# Editing a nanobody against a Malaciobacter ABM domain-containing protein

The target is an ABM domain-containing protein from Malaciobacter, possibly a single domain of it.

Target sequence: MKTTVFIFATLHPKKDSFEKVSEIIKSIIDNTRKEVGCIEFNLYEDFEKKKLYLYEQWRDELSITKHFTYDYTLKAIANLKDYQEKETDVIKMKKIK

Starting nanobody (VHH), numbered sequentially rather than by an antibody scheme: QVQLQESGGGLVQPGGSLRLSCSASGSIYRIKVMGWYRQALGKQRELVANIMEDGTAKYIDSVKGRFTISRDNAKNMVYLQMNSLKPEDTAVYFCNALLTEGPGSNRLHIYWGQGTQVTVSS

Folding the sequences together gives this model.
Amino acid sequence: MKTTVFIFATLHPKKDSFEKVSEIIKSIIDNTRKEVGCIEFNLYEDFEKKKLYLYEQWRDELSITKHFTYDYTLKAIANLKDYQEKETDVIKMKKIK
Amino acid sequence: QVQLQESGGGLVQPGGSLRLSCSASGSIYRIKVMGWYRQALGKQRELVANIMEDGTAKYIDSVKGRFTISRDNAKNMVYLQMNSLKPEDTAVYFCNALLTEGPGSNRLHIYWGQGTQVTVSS
């Protein structure tokens, strides 16, 4: 049985890189939302703490894995490396209620 | 924690071959995707090839027919066989992996290796 999966991802921009990290993620939003398995892919910011978050919904786990095989995704991951203090946290969740 | 370690880089003449290896060690449960990227001097890091658990592989156009990616899931290894090398293939090659660290883990992790230099010159 295929079950929808939710992703909560946390980006960790370096001190002077908040807007650069945001721009990199924005550059893949349109393509990501066009993926057959993507139900929702939204970027959020916490201005006070200078944090960026993604809230995502995917049709199934395979859809998430396929997302990580596309060139635009992989380019974004490579570009982020110089602007983050650590790797993006990516947490899979299931809806309870 | 997981470490990725590349090996097999070096200096080779045009038309030659190299085989890169990447070993993943540490708290590994499943490696969903492994791949190779490269970064030439003064350029952005670019995808070369990636491979899913089931062996499904993708390549950028400039390496198709010359490079072959493969993986050994039991040993947590990924390989890049590089044939018919050209000076344009000169770069630092990085291994990358998307993985989970334990059964039942809800976290997806992305790790990078430190890179191995490939130089193609006469």
């Amino acid at each position: 049985m295929k079950t929808t999966v939710f992703i909560f991802a946390t980006l960790h921009p370096k001190k002077d890189s908040f807007e650069k990290v945001s721009e990199i993620i924005k550059s893949i939003i349109d393509n990501t939302r066009k993926e057959v398995g993507c139900i929702e892919f939204n970027l959020y910011e916490d201005f006070e703490k200078k944090k960026l978050y993604l809230y995502e919904q995917w049709r199934d786990e395979l859809s998430i894995t396929k997302h990580f095989t596309y060139d635009y995704t992989l380019k974004a991951i490579a570009n982020l490396k110089d602007y983050q203090e650590k790797e993006t946290d990516v947490i899979k969740m299931k809806k309870i209620k | 924690q997981v470490q990725l370690q590349e090996s097999g880089g070096g200096l080779v003449q045009p038309g030659g071959s190299l085989r890169l290896s990447c070993s993943a060690s540490g708290s590994i449960y499943r490696i969903k995707v492994m791949g190779w990227y490269r970064q030439a001097l003064g350029k952005q890091r670019e995808l070369v090839a990636n491979i899913m658990e089931d062996g499904t592989a993708k390549y950028i156009d400039s390496v198709k027919g010359r490079f072959t990616i493969s993986r050994d899931n039991a040993k947590n290894m990924v390989y890049l066989q590089m044939n018919s090398l050209k000076p344009e293939d000169t770069a630092v090659y990085f291994c990358n992996a998307l993985l989970t660290e334990g059964p039942g883990s809800n976290r997806l992790h992305i790790y990078w290796g430190q890179g191995t230099q490939v130089t193609v010159s006469s």

Every structure here is predicted, and every outcome is computed from those structures rather than measured.

## Trial 1: Met52Trp/Asn106Arg

Met52Trp/Asn106Arg comes out far behind the starting nanobody in the prediction, so the start remains the parent sequence. In the parent, Met52 of CDR2 rests on target Thr69, while Asn106 of CDR3 lies against target Lys92 and hydrogen-bonds to its backbone. The variant cannot be placed reliably on the target. Both new side chains are larger and may crowd these contacts.

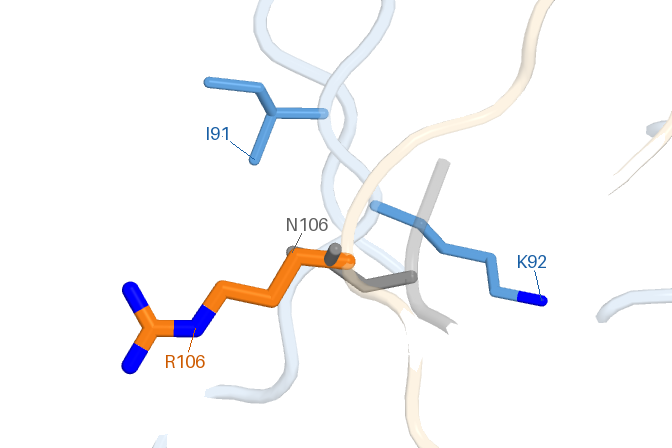
Asn106Arg is shown near target Ile91 and Lys92, with the old side chain gray, the new one orange and target residues blue. The close-ups each come from a single predicted structure, whose polar contacts are dashed; a bond that most other predictions lack is treated as absent in the text.

## Trial 2: Glu53Asp/Asn106Thr/Leu108Phe

Glu53Asp/Asn106Thr/Leu108Phe is predicted to weaken binding greatly and is dropped. Glu53 in CDR2 has no consistent partner, whereas CDR3 residues Asn106 and Leu108 pair backbone to backbone with target Lys92 and Val90, like neighboring strands in a sheet. Disturbing that pairing is a plausible cause, though the variant yields no dependable complex to inspect.

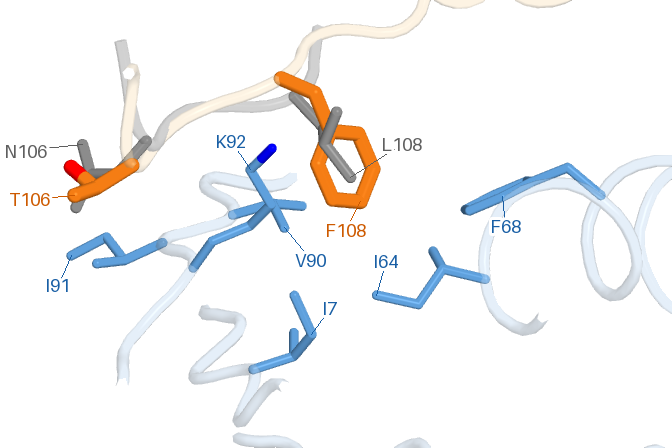
Leu108Phe and Asn106Thr are shown with target Ile7, Ile64, Phe68 and Val90 to Lys92.

## Trial 3: Lys32Asp/Leu108Asn

By the score, Lys32Asp/Leu108Asn is far inferior, and the parent sequence stays. Lys32 in CDR1 forms a salt bridge with target Glu61, which aspartate could repel. Binder Leu108 covers target Val90 and Lys92, a job that suits a small polar amide poorly. Both explanations are inferences, since the variant's placement is uncertain.

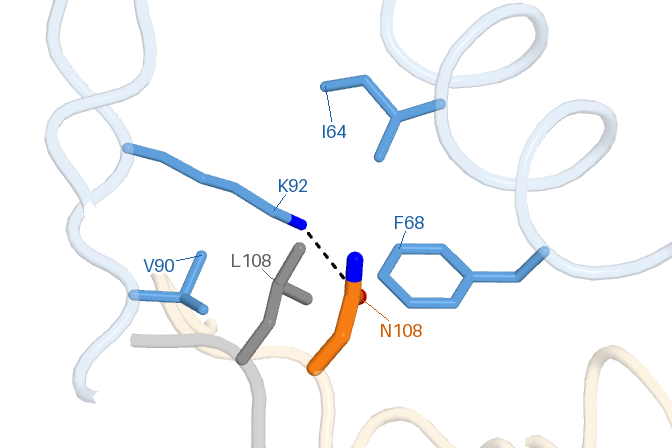
Leu108Asn is shown with target Ile64, Phe68, Val90 and Lys92.

## Trial 4: Asn50Arg/Leu108Phe

The predicted effect of Asn50Arg/Leu108Phe is strongly negative, and neither edit is kept. Asn50 in CDR2 hydrogen-bonds to the backbone of target Thr69, where a long, charged arginine may not fit. No convincing binding mode emerges. Binder Phe108 has now appeared in two losing variants, but always with other edits, so its own effect is unknown.

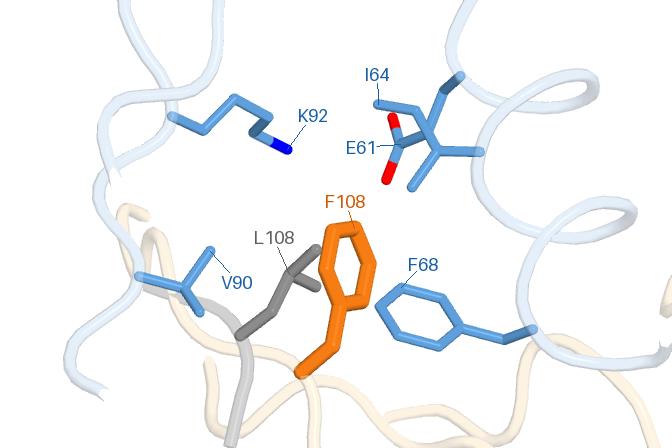
Leu108Phe is shown with target Glu61, Ile64, Phe68, Val90 and Lys92.

## Trial 5: Val33Thr/Leu108Pro

Val33Thr/Leu108Pro falls far behind in the prediction and is discarded, with no trustworthy arrangement of the two chains. Proline lacks a backbone NH and restricts the chain's shape, so it could spoil the pairing of binder position 108 with target Val90. In CDR1, threonine adds polarity where Val33 touches target Thr69.

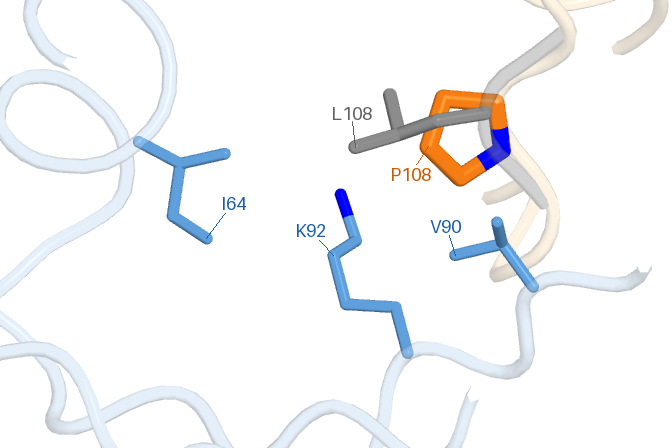
Leu108Pro is shown with target Ile64, Val90 and Lys92.

## Trial 6: Lys32Gln/Asn50Met

Lys32Gln/Asn50Met is predicted to strengthen binding, and the variant becomes the parent sequence. Binder Gln32 gives up the salt bridge to target Glu61 and only grazes Thr65, but it also removes a positive charge near target Lys92. Binder Met50 still lies against target Thr69, without asparagine's hydrogen bond.

Elsewhere, binder Lys58 gains a hydrogen bond to the Thr69 backbone and framework Trp112 gains one to target Glu87, while binder Val33, Arg45 and Lys58 lose some packing. Relief of charge repulsion or a more hydrophobic contact at Thr69 may explain the gain; the trial does not separate them.

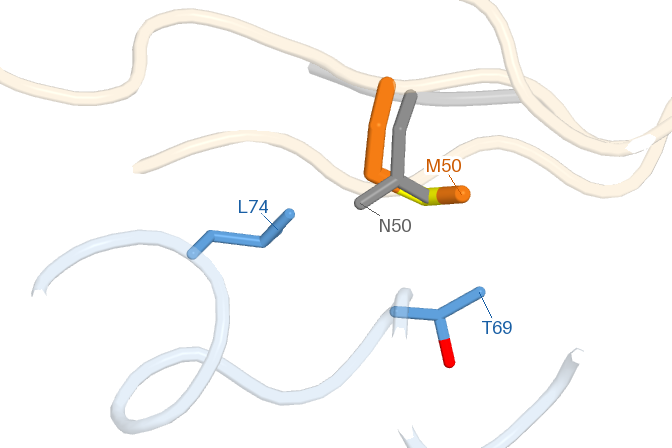
Asn50Met is shown with target Thr69 and Leu74.

## Trial 7: Lys58Arg/Asn106His

Lys58Arg/Asn106His is inferior to the new parent sequence by the score and is not retained. In CDR2, Arg58 leans on target Thr69 and Tyr70 but lacks lysine's hydrogen bond to the Thr69 backbone. Binder His106 keeps the backbone pairing with target Lys92 while shifting its packing to Ile91. Binder Trp112 also loses its bond to target Glu87. These losses may outweigh a new salt bridge from binder Arg107 to target Asp89.

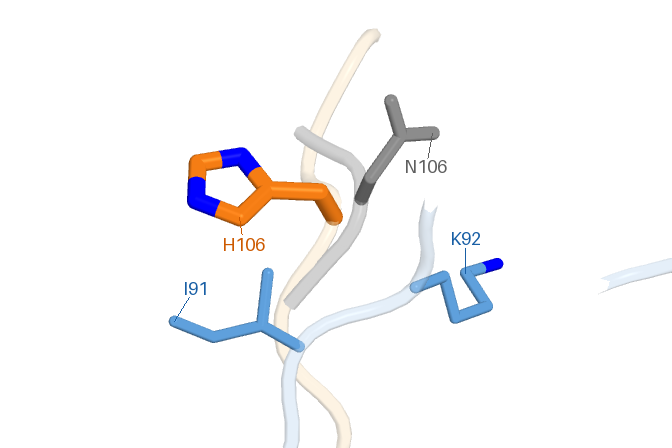
Asn106His is shown with target Ile91 and Lys92.

## Trial 8: Met52Asp/Lys58Leu/Asn106Trp

Met52Asp/Lys58Leu/Asn106Trp has a large negative predicted effect, leaving the parent sequence unchanged. With no reliable complex, only the old contacts offer clues. Binder Asp52 puts a charge where methionine meets target Thr69, and the Leu58 side chain cannot hydrogen-bond to that threonine's backbone. Binder Trp106 adds considerable bulk beside target Lys92.

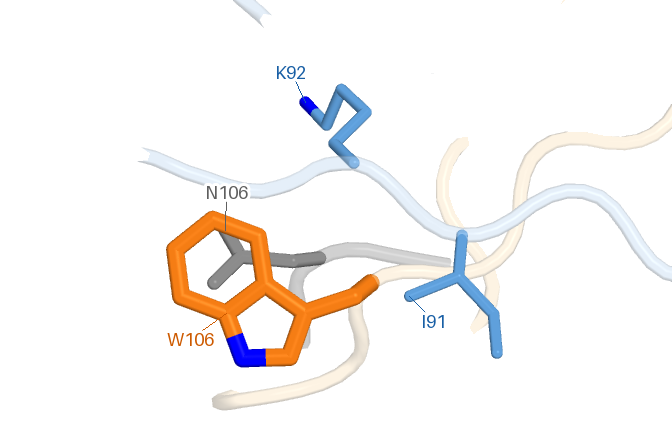
Asn106Trp is shown with target Ile91 and Lys92.

## Trial 9: Leu98Thr/Asn106Glu/Ile110Phe

Leu98Thr/Asn106Glu/Ile110Phe is expected to weaken binding sharply and is set aside. In the parent's CDR3, Leu98 and Ile110 make hydrophobic contacts with target Phe68 and Ile77, respectively. Threonine offers less nonpolar surface, and a rigid phenyl ring may fit poorly in place of isoleucine. Binder Glu106 could in principle attract target Lys92, but the modelled complex is too uncertain to show it.

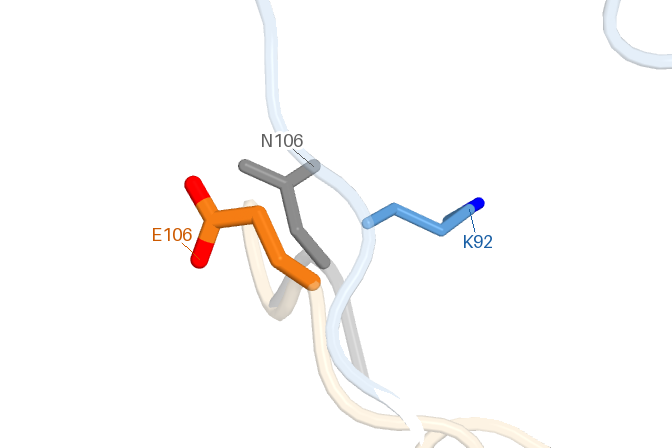
Asn106Glu is shown with target Lys92.

## Trial 10: Gln32Ser/Ile110Val

The prediction puts Gln32Ser/Ile110Val far behind, and the parent sequence stands. Binder Ser32, like glutamine, merely brushes target Thr65. Binder Val110, a carbon smaller than isoleucine, trades firm contact with target Ile77 for glancing contact with Phe68, Ile77 and Glu87. Framework Arg45 and Trp112 also lose their packing on target Ala78. Looser packing here is a likely contributor, though the serine may matter too.

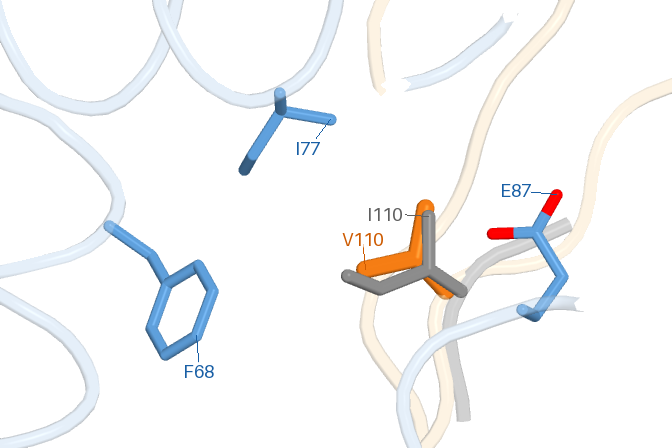
Ile110Val is shown with target Phe68, Ile77 and Glu87.

## Trial 11: Met52Ala/Lys58Arg

Met52Ala/Lys58Arg is superior by the score, and both edits enter the parent sequence. Binder Ala52 scarcely reaches target Thr69, while Arg58 keeps the hydrogen bond to that residue's backbone and adds packing on target Tyr70. Binder Val33 and Ile110 gain contacts with target Phe68 and Glu87, respectively.

The same arginine lacks this hydrogen bond in trial 7, alongside Met52 and His106. A smaller neighbor at position 52 may let it settle better, or the histidine may account for the earlier loss. An edit from a losing combination can still belong in a winning one.

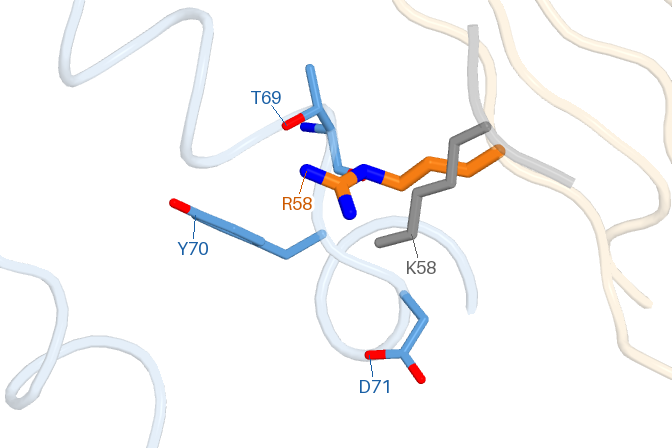
Lys58Arg is shown with target Thr69, Tyr70 and Asp71.

## Trial 12: Asn96Gln/Ile110Trp

Asn96Gln/Ile110Trp proves far inferior by the score and is dropped. CDR3 position 96 only skims target Ile77 with either amide. Binder Trp110 keeps isoleucine's contacts with target Ile77 and Glu87 and adds Phe68, but binder Val33 loses Phe68 and Trp112 loses Ile77. The large indole seems to gain its contact at its neighbors' expense.

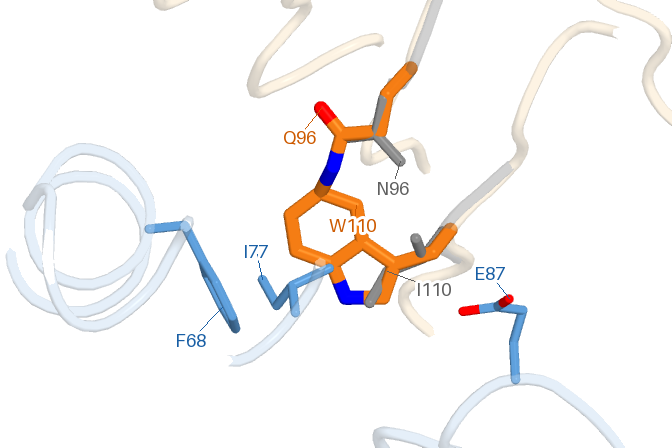
Ile110Trp and Asn96Gln are shown with target Phe68, Ile77 and Glu87.

## Trial 13: Asn106Phe/Ile110Val

For Asn106Phe/Ile110Val, the predicted effect is strongly negative, so the parent sequence is retained. The variant finds no well-defined position on the target. Binder Phe106 lacks the amide with which asparagine can bond to the backbone of target Lys92, and Val110 may again underfill the space beside target Ile77.

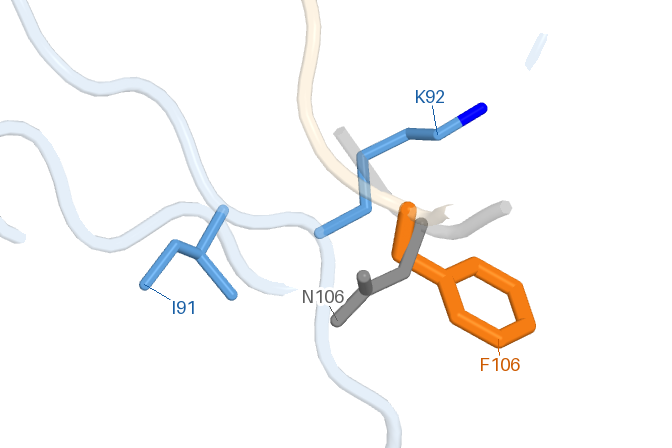
Asn106Phe is shown with target Ile91 and Lys92.

## Trial 14: Leu98Phe/Leu108Tyr/Ile110Met

Leu98Phe/Leu108Tyr/Ile110Met comes out ahead in the prediction and becomes the parent sequence. Binder Phe98 extends leucine's contact with target Phe68 to Ile64. Binder Tyr108 preserves the backbone pairing and packing with target Val90, spreads onto Ile7, Ile64 and Lys92, and hydrogen-bonds to Glu61. Binder Met110 adds target Phe68 to its contacts with Ile77 and Glu87.

In exchange, binder Asn106 keeps only its backbone pairing with target Lys92, and Trp112 leaves target Ala78. Fuller coverage of the hydrophobic surface, with a hydroxyl at its acidic edge, plausibly outweighs these losses, but the credit belongs to the edits together.

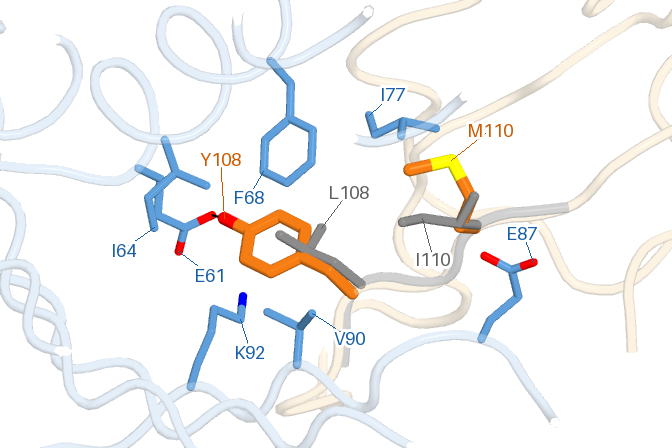
Leu108Tyr and Ile110Met are shown with target Glu61, Ile64, Phe68, Ile77, Glu87, Val90 and Lys92.

## Trial 15: Met50Asn/Arg58Lys/Met110Ile

Met50Asn/Arg58Lys/Met110Ile, which restores three starting residues, is predicted to weaken binding and is not adopted. Binder Asn50 exchanges packing on target Thr69 for a hydrogen bond to its backbone, while Lys58 bonds to the threonine's side chain instead of its backbone. Binder Ile110 no longer reaches target Phe68. Although some packing is gained elsewhere, the result suggests that the longer side chains suit this surface better as a group.

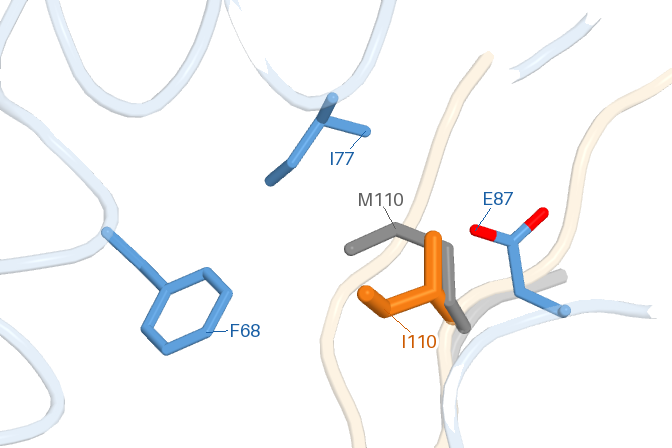
Met110Ile is shown with target Phe68, Ile77 and Glu87.

## Trial 16: Val33Tyr/Arg107Phe

Val33Tyr/Arg107Phe lands far behind the parent sequence in the prediction and is discarded. Binder Tyr33 keeps contact with target Phe68 and adds Leu74, while Phe107 rests on target Ile91 as arginine does. However, binder Gln32, Phe98 and Tyr108 lose their packing on target Thr65, Ile64 and Ile7, respectively. The added bulk may shift the nanobody away from that patch.

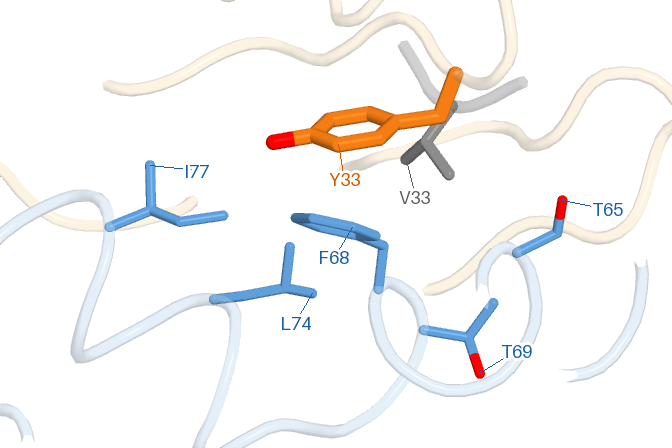
Val33Tyr is shown with target Thr65, Phe68, Thr69, Leu74 and Ile77.

## Trial 17: Phe98Asn/Asn106Glu/Arg107Lys

Phe98Asn/Asn106Glu/Arg107Lys is far inferior by the score, and the parent sequence holds. Binder Glu106 and Lys107 preserve the existing contacts with target Lys92 and Ile91. Binder Asn98, however, loses target Ile64 and hardly meets Phe68, while Gln32 and Val33 in CDR1 lose their packing too. Removing the aromatic ring is the most visible explanation, though the new negative charge may contribute.

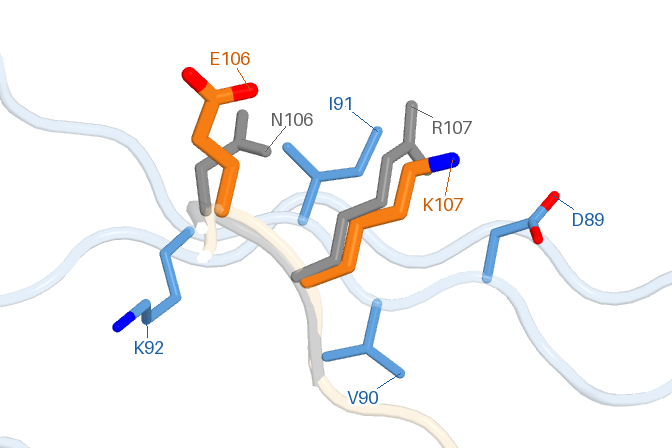
Asn106Glu and Arg107Lys are shown with target Asp89, Val90, Ile91 and Lys92.

## The final design

The best design is that of trial 14, carrying Lys32Gln/Asn50Met/Met52Ala/Lys58Arg/Leu98Phe/Leu108Tyr/Ile110Met. It comes out far ahead of the start in the prediction, and its interface is modelled with confidence.

Final sequence: QVQLQESGGGLVQPGGSLRLSCSASGSIYRIQVMGWYRQALGKQRELVAMIAEDGTARYIDSVKGRFTISRDNAKNMVYLQMNSLKPEDTAVYFCNAFLTEGPGSNRYHMYWGQGTQVTVSS

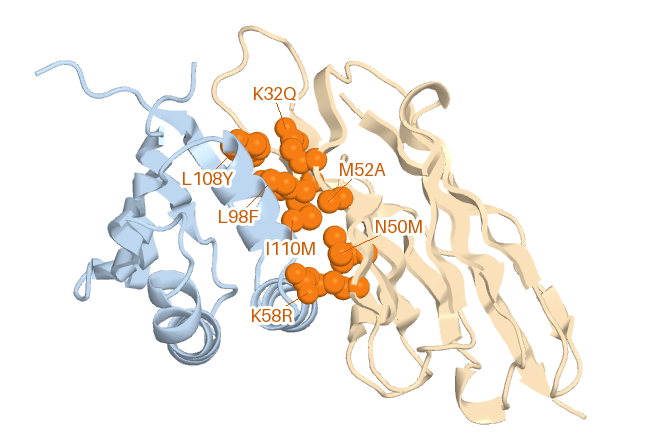
The whole final complex is shown with the target pale blue, the binder pale orange and the side chains that differ from the start as orange spheres.

## What this target wants from a binder

The predictions favor a CDR3 that pairs its backbone with target Val90 and Lys92 and covers the hydrophobic surface of target Ile7, Ile64, Phe68 and Ile77. The preferred binder combination has an aromatic ring at 98, a tyrosine at 108 that also reaches target Glu61, and a flexible methionine at 110. Asparagine is the safest choice at 106: every variant replacing it falls behind, although none changes it alone.

Around target Thr65 and Thr69, the favored binder has neutral Gln32, compact Val33, hydrophobic Met50, small Ala52 and an Arg58 that hydrogen-bonds to the target backbone. The unedited framework residues Tyr37, Arg45, Leu47 and Trp112 complete the interface along target Leu74 to Lys81 and at Glu87.

The predictions disfavor variants with small polar residues at binder position 98, asparagine or proline at 108, valine or an aromatic ring at 110, and tyrosine at 33. Since every trial combines edits, these preferences are best supported in the combinations tried.